The target is an XRE-family transcriptional regulator from Bacillota, resembling the lambda repressor: MLTPFGKFSRKLRIDNGELLKDMAGKLGVTSSYLSAVENGKRNAPHEWIDKISDLYSLSPEDRNDLMQAVQASQKVVKIDFEGISSEDRNAILALAREFKSLDEGDKEKIKNILLKNKKRRG

The starting binder is a nanobody: EVQLLESGGGEVQPGGSLRLSCAASGFSVSDYPMSWYRQAPGKQREWVSVITRSGTTYYAESVKGRFTISRDNAKNTLYLQMSSLRAEDTAVYYCAKPRRFSSGSDYSGLGYWGQGTLVTVKP

The predicted pose of the binder on its target:
Amino acid sequence: MLTPFGKFSRKLRIDNGELLKDMAGKLGVTSSYLSAVENGKRNAPHEWIDKISDLYSLSPEDRNDLMQAVQASQKVVKIDFEGISSEDRNAILALAREFKSLDEGDKEKIKNILLKNKKRRG
Amino acid sequence: EVQLLESGGGEVQPGGSLRLSCAASGFSVSDYPMSWYRQAPGKQREWVSVITRSGTTYYAESVKGRFTISRDNAKNTLYLQMSSLRAEDTAVYYCAKPRRFSSGSDYSGLGYWGQGTLVTVKP
Repeated sequence: MLTPFGKFSRKLRIDNGELLKDMAGKLGVTSSYLSAVENGKRNAPHEWIDKISDLYSLSPEDRNDLMQAVQASQKVVKIDFEGISSEDRNAILALAREFKSLDEGDKEKIKNILLKNKKRRG
Repeated sequence: EVQLLESGGGEVQPGGSLRLSCAASGFSVSDYPMSWYRQAPGKQREWVSVITRSGTTYYAESVKGRFTISRDNAKNTLYLQMSSLRAEDTAVYYCAKPRRFSSGSDYSGLGYWGQGTLVTVKP
């Protein structure tokens, strides 16, 4: 199953008439490595955002879409705690540790709190 | 209008050298990543090399160390210097300019390609 990055990269190849091996060559990786990233078996390297933008002359809007696709494809999130109090850091870490073990009712409460400023969208 | 015209192909012995040129009009070669592709008889087209807007170069593993991509901004021309040529380098070579990409579109847009120049390396 393709990740959001994989959907982006595939469309980019189709629009440019390229094979998987062509894009992999431009990125300096094997076709197997690129396929693994596209299918979510490996994280997409963040340096690919600028590299793909340069290689394919992406507009700023398309670069932002690529950045969003890469972020949405990550299995691990890194949080910089600079400027965050010890108490807030501990709460963030507790949430990360405990979220997946919460029941669905509690998960929904947390999602509603965290996402209440965003419109629900299809 | 965008036009790309390749030249410099020909017949060469193994180990020989050729320099391909791609004369561009309708845009500046310095404003876009510019690529060379090749297509051997009966095979799919494959990427060979790219030079980015910043001048960084990348090569397919099969040609690395033997081919050099460059451009002359004053002549608006892209080059591919090929050396240590092998029979498997026999192909029609194309230069290419990327088409503007739109991530939200369903349409399939192709980049701009030249007519190609044939390189034949004798077996």

Numbering runs sequentially along each chain, without an antibody scheme. The site is largely helical and rich in charged residues. The nanobody's CDR3 lies against target Phe8, Lys11, Leu12, Asp15, Leu58, Asp62 and Asp65. CDR1 and CDR2 meet the target between Lys51 and Ser57, and the framework meets it between Gly17 and Lys26. All structures, and all verdicts on whether a swap strengthens, weakens or maintains binding, come from computation rather than measurement.

The first variant, P33L, underperforms the starting design in silico. Pro33 in CDR1 rests against target Leu55, Tyr56 and Ser57, whereas the leucine variant cannot be placed reliably. The compact ring may fit where a longer side chain does not, or it may hold the loop in shape.

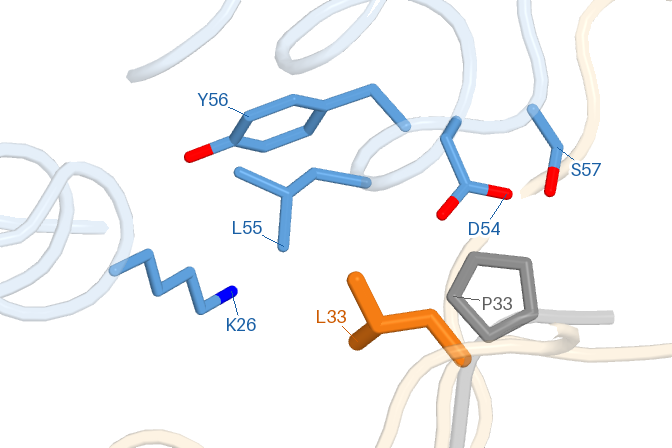
P33L is shown near target Leu55, Tyr56 and Ser57, with the old side chain gray, the new one orange and target residues blue. Dashes in these pictures mark polar contacts in a single prediction; only those that persist from model to model count as bonds in the text.

R99A+Y107S outperforms the start and becomes the current lead. In CDR3, Arg99 only grazes target Asn16, and alanine grazes Asp15 and Asn16. Binder Tyr107 brushes target Lys11 and Asp15, while serine makes no steady contact. A salt bridge from framework Glu46 to target Lys21 also disappears. These contacts do not explain the gain, although shedding two bulky, little-used side chains may help the loop settle.

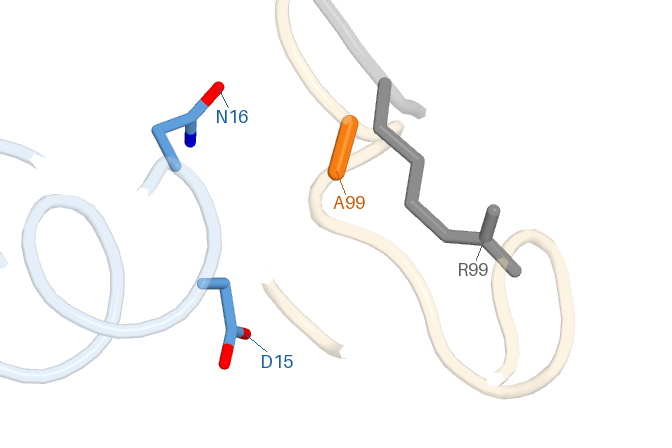
R99A is shown beside target Asp15 and Asn16.

Added to this lead, S35I underperforms. Ser35 in CDR1 lies just within reach of target Lys26, and isoleucine adds only a glancing contact with Glu18. Binder Ser54 gains a hydrogen bond to target Asp54, but a hydrophobic group between charged residues may cost more than that bond returns.

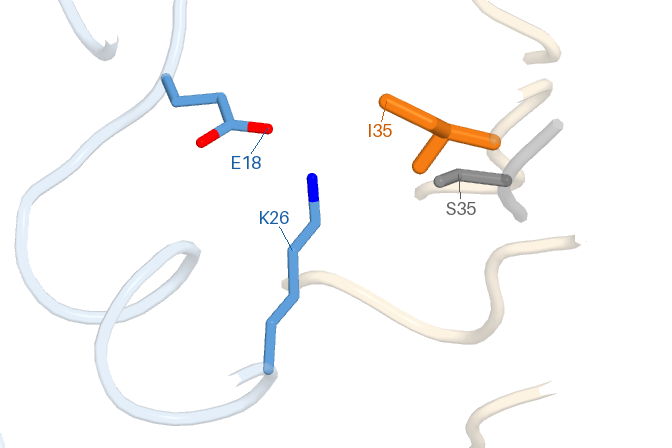
S35I is shown with target Glu18 and Lys26.

Y58E also underperforms the current lead. Tyr58 in CDR2 lies against target Lys51 and Leu55, and with glutamate no dependable binding geometry emerges. Although a carboxylate could pair with the lysine, it is probably a poor substitute for the ring's broad surface and may be repelled by target Asp54.

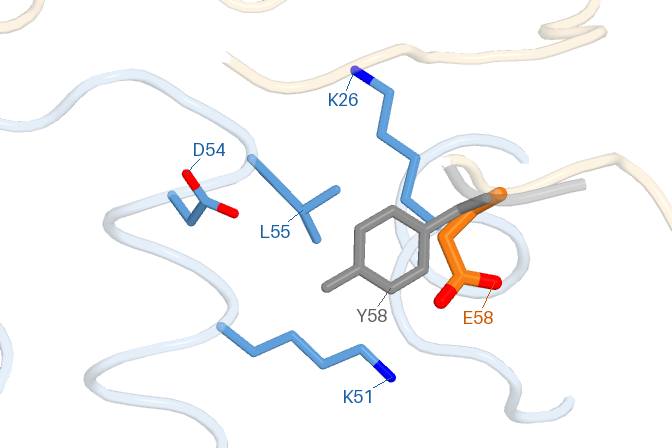
Y58E is shown near target Lys51, Asp54 and Leu55.

The pair T52S+Y58R underperforms by a wide margin. Thr52 in CDR2 both touches and hydrogen-bonds to target Asp54. Serine keeps the hydroxyl but lacks the methyl group, while arginine replaces the binder's Tyr58 ring with a positive charge near target Lys51. The variant's placement is uncertain, and either swap could be responsible.

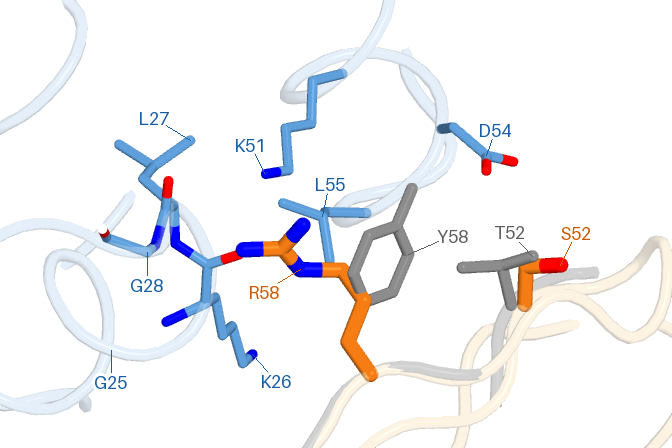
T52S+Y58R is laid onto the earlier design's pose near target Lys51, Asp54 and Leu55.

With P33F+F101L, the design falls far below the lead in silico. Phe101 in CDR3 nestles among target Phe8, Leu12 and Leu58, bordered by Lys11, Asp15 and Asp62. Leucine may underfill this patch, and phenylalanine may crowd the space occupied by binder Pro33, but there is no trustworthy model of the complex to check either idea.

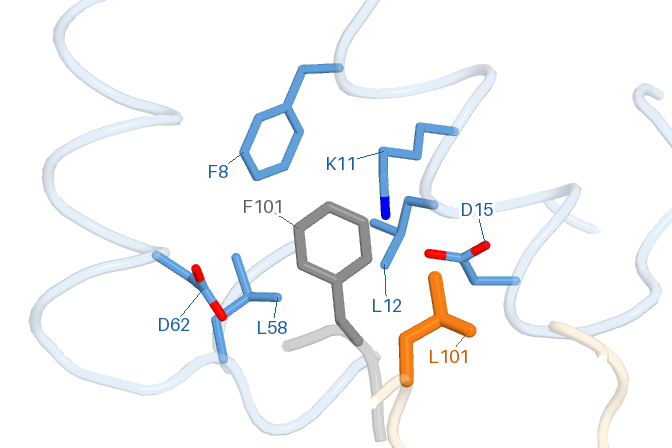
F101L is laid onto the earlier design's pose among target Phe8, Leu12 and Leu58.

G111A outperforms the lead by a wide margin and is carried forward. Gly111 in CDR3 skims target Asp15, Asn16 and Gly17, whereas alanine sits against Asn16. Hydrogen bonds also appear from binder Ser54 to target Asp54 and from binder Ser107 to target Asp15. The added methyl group plausibly fills a small gap and restrains a flexible backbone, which could help other residues align.

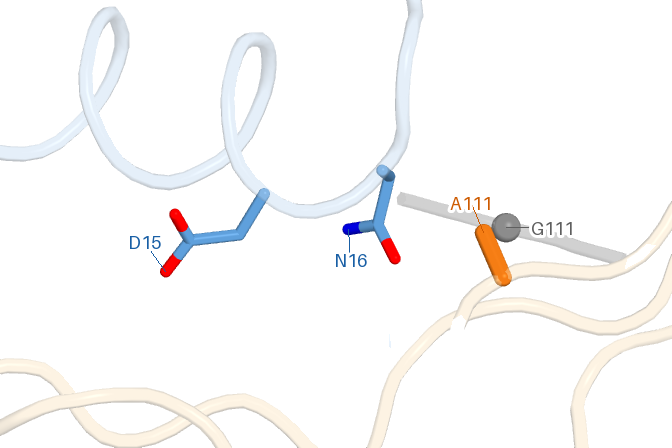
G111A is shown beside target Asp15 and Asn16.

Against the new lead, S35K+F101Q underperforms severely. The variant finds no well-defined position on the target. Glutamine offers a polar amide to the hydrophobic patch that held binder Phe101, and lysine replaces a small serine near the like-charged target Lys26. Both mismatches are plausible, but their effects cannot be separated.

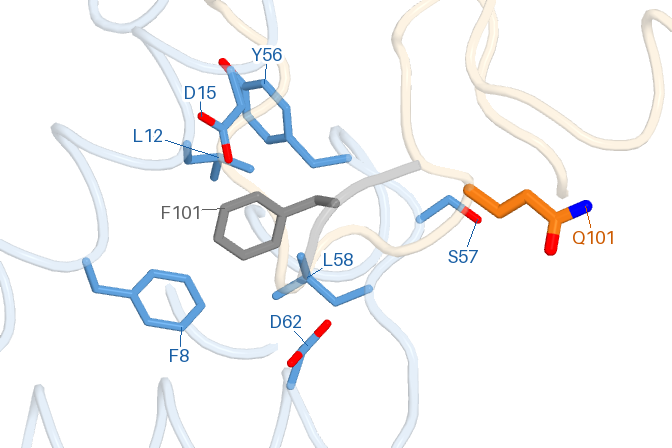
F101Q is laid onto the earlier design's pose near target Phe8, Leu12 and Leu58.

T52R+A99Q likewise underperforms heavily. In the lead, binder Thr52 engages target Asp54, and the backbone of binder Ala99 now hydrogen-bonds to target Asn16. The variant's contacts cannot be assigned with confidence. Arginine complements aspartate in charge, so the difficulty may be a lack of room for one or both longer side chains.

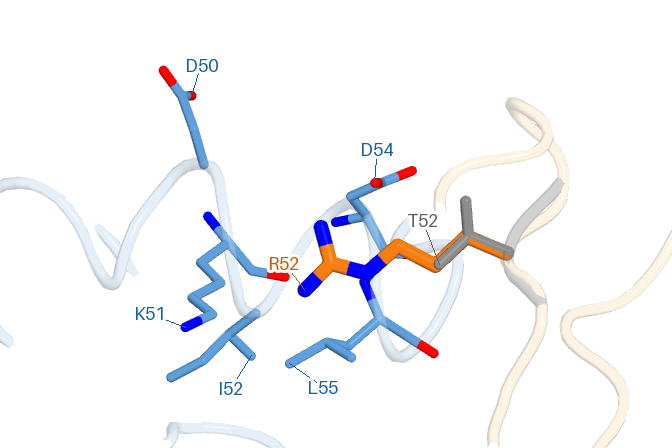
T52R is laid onto the earlier design's pose near target Lys51, Asp54 and Leu55.

S54R+P98S outperforms in silico and takes over as the current lead. In CDR2, Arg54 turns serine's hydrogen bond to target Asp54 into a salt bridge, while CDR3 position 98 still only brushes target Asn16. Binder Thr56 gains a hydrogen bond to the same aspartate, and Ala99 settles against target Asp15. In exchange, binder Pro33, Arg53 and Phe101 lose contacts with target Leu55, Ser57 and Asp15, respectively. The charge pair is an appealing explanation, but removing proline's backbone constraint may also contribute.

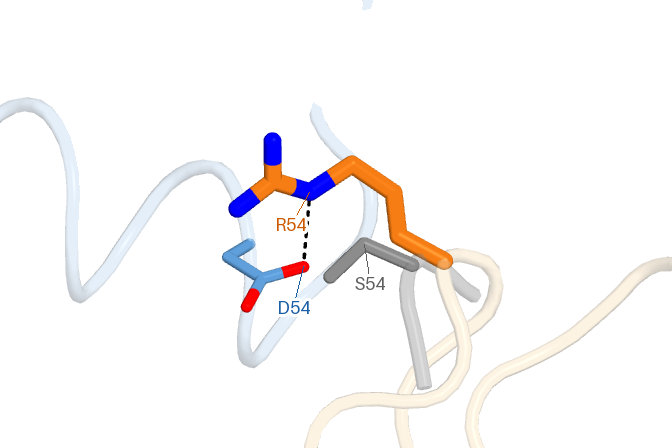
The binder swap S54R is shown with target Asp54.

On its own, P33N greatly underperforms this lead. Proline's packing against target Tyr56 and Ser57 gives way to hydrogen bonds with Ser57 and the backbone of Asp54 and Leu55. Polar groups must give up water to form such bonds, so the exchange may not repay the loss of the ring's fit and rigidity.

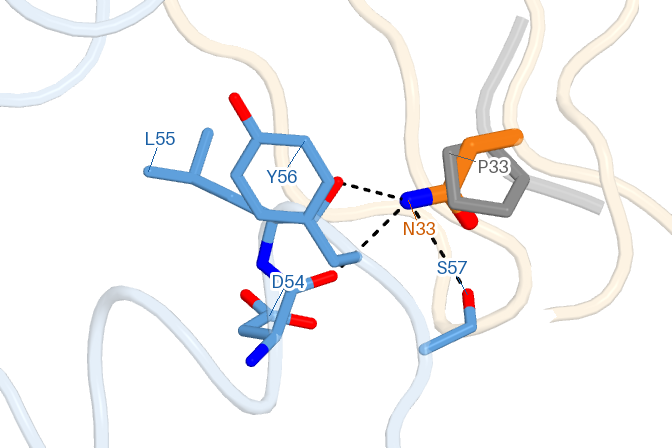
P33N is shown with target Asp54, Leu55, Tyr56 and Ser57.

P33S+T56Y also falls far short. Binder Ser33 hydrogen-bonds to the same target residues as asparagine does, while binder Tyr56 forfeits threonine's bond to target Asp54. Some contacts appear elsewhere, but in CDR3 Phe101 leaves target Leu58 and Ser102 loses its backbone bond to target Lys11. The result fits a preference for proline, though the tyrosine may share the blame.

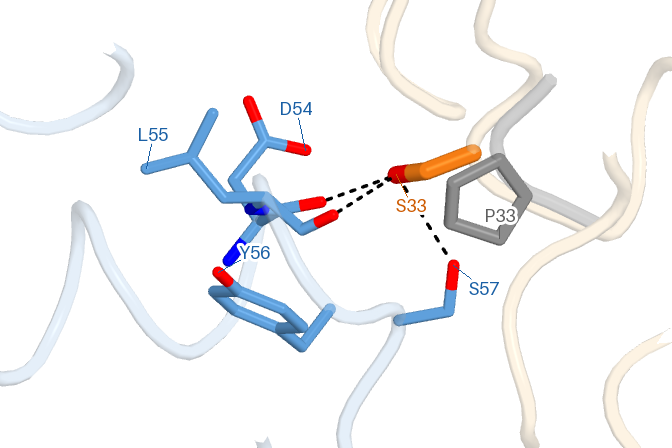
P33S is shown with target Asp54, Leu55, Tyr56 and Ser57.

The variant S98Q+S107Y underperforms the lead. Binder Gln98 reaches further than serine, resting on target Asn16 and hydrogen-bonding to Lys26 and the Leu55 backbone. The restored Tyr107, however, makes no lasting contact where serine bonds to target Lys11 and Asp15, and binder Ser102 again loses its bond to Lys11. These losses may outweigh what glutamine adds.

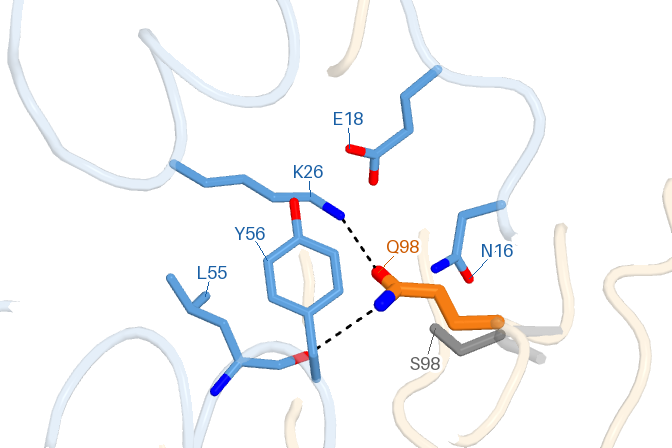
S98Q is shown near target Asn16, Lys26 and Leu55.

A large drop in predicted performance follows Y58F+S98R. Binder Tyr58 by now hydrogen-bonds to target Asp54 as well as lying against Lys51 and Leu55, and phenylalanine lacks the necessary hydroxyl. Arginine puts bulk and charge where binder Ser98 scarcely meets the target. Without a reliable arrangement of the complex, neither swap can be singled out.

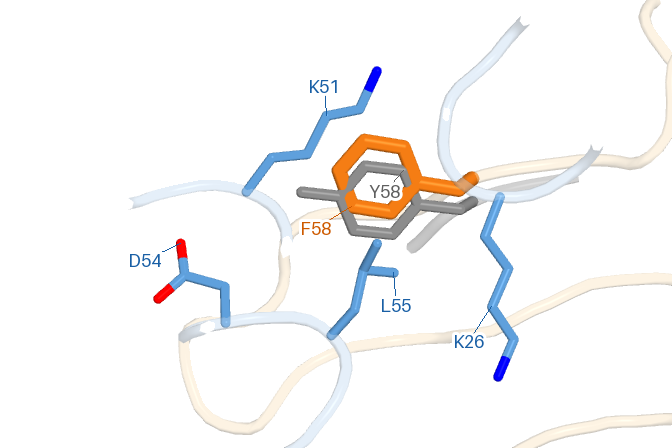
Y58F is shown near target Lys51, Asp54 and Leu55.

S107Q+A111L underperforms markedly in silico. Binder Leu111 still rests on target Asn16, but Gln107 fails to keep serine's bonds to target Lys11 and Asp15. Although CDR2 gains contacts, binder Ala99 leaves target Asp15, and Ser102 and Ser103 lose backbone bonds to target Lys11 and Asp62. The pattern suggests that added bulk displaces CDR3.

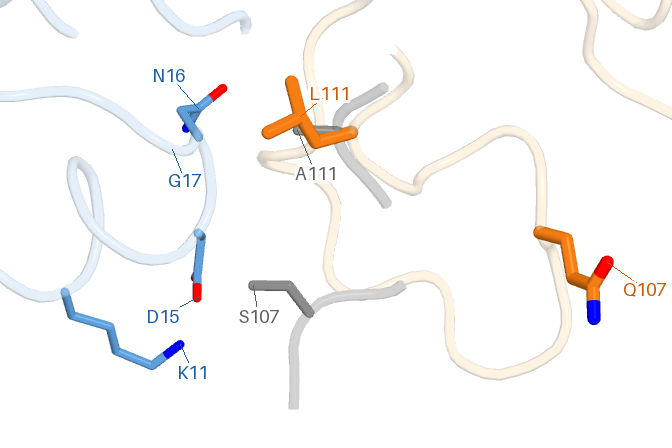
S107Q+A111L is shown with target Lys11, Asp15, Asn16 and Gly17.

The best design of the series carries S54R+P98S+R99A+Y107S+G111A. It far outperforms the start in silico, and its interface is predicted with confidence.

Its sequence is: EVQLLESGGGEVQPGGSLRLSCAASGFSVSDYPMSWYRQAPGKQREWVSVITRRGTTYYAESVKGRFTISRDNAKNTLYLQMSSLRAEDTAVYYCAKSARFSSGSDSSGLAYWGQGTLVTVKP

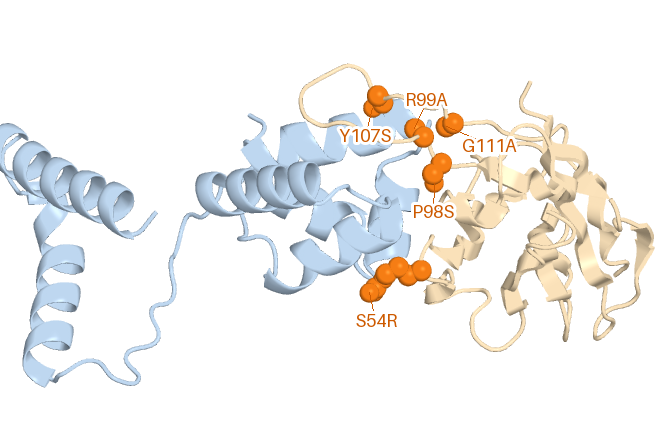
The final complex is shown with the target pale blue, the binder pale orange and the side chains that differ from the start as orange spheres.

For this target, the predictions favor a CDR3 with one aromatic anchor among small residues. Phe101 covers the patch formed by target Phe8, Leu12 and Leu58. Alanines at binder positions 99 and 111 fit against target Asp15 and Asn16, while serines at 102, 103 and 107 supply hydrogen bonds to target Lys11, Asp15, Asp62 and Asp65. In CDR2, the favored arrangement surrounds target Asp54 with the positive charge of Arg54 and hydrogen bonds from Thr52, Thr56 and Tyr58, whose ring also covers target Lys51 and Leu55. CDR1 does best with Pro33 and a small residue at 35. Framework Tyr37, Gln44, Arg45, Trp47 and Trp113 complete the modelled interface, though no variant tests them.

The predictions disfavor replacing binder Pro33 or Tyr58, even when a replacement adds hydrogen bonds. Variants that alter Thr52 or Phe101, or put long side chains at 98, 99, 107 or 111, also fare poorly, though that evidence comes from paired swaps.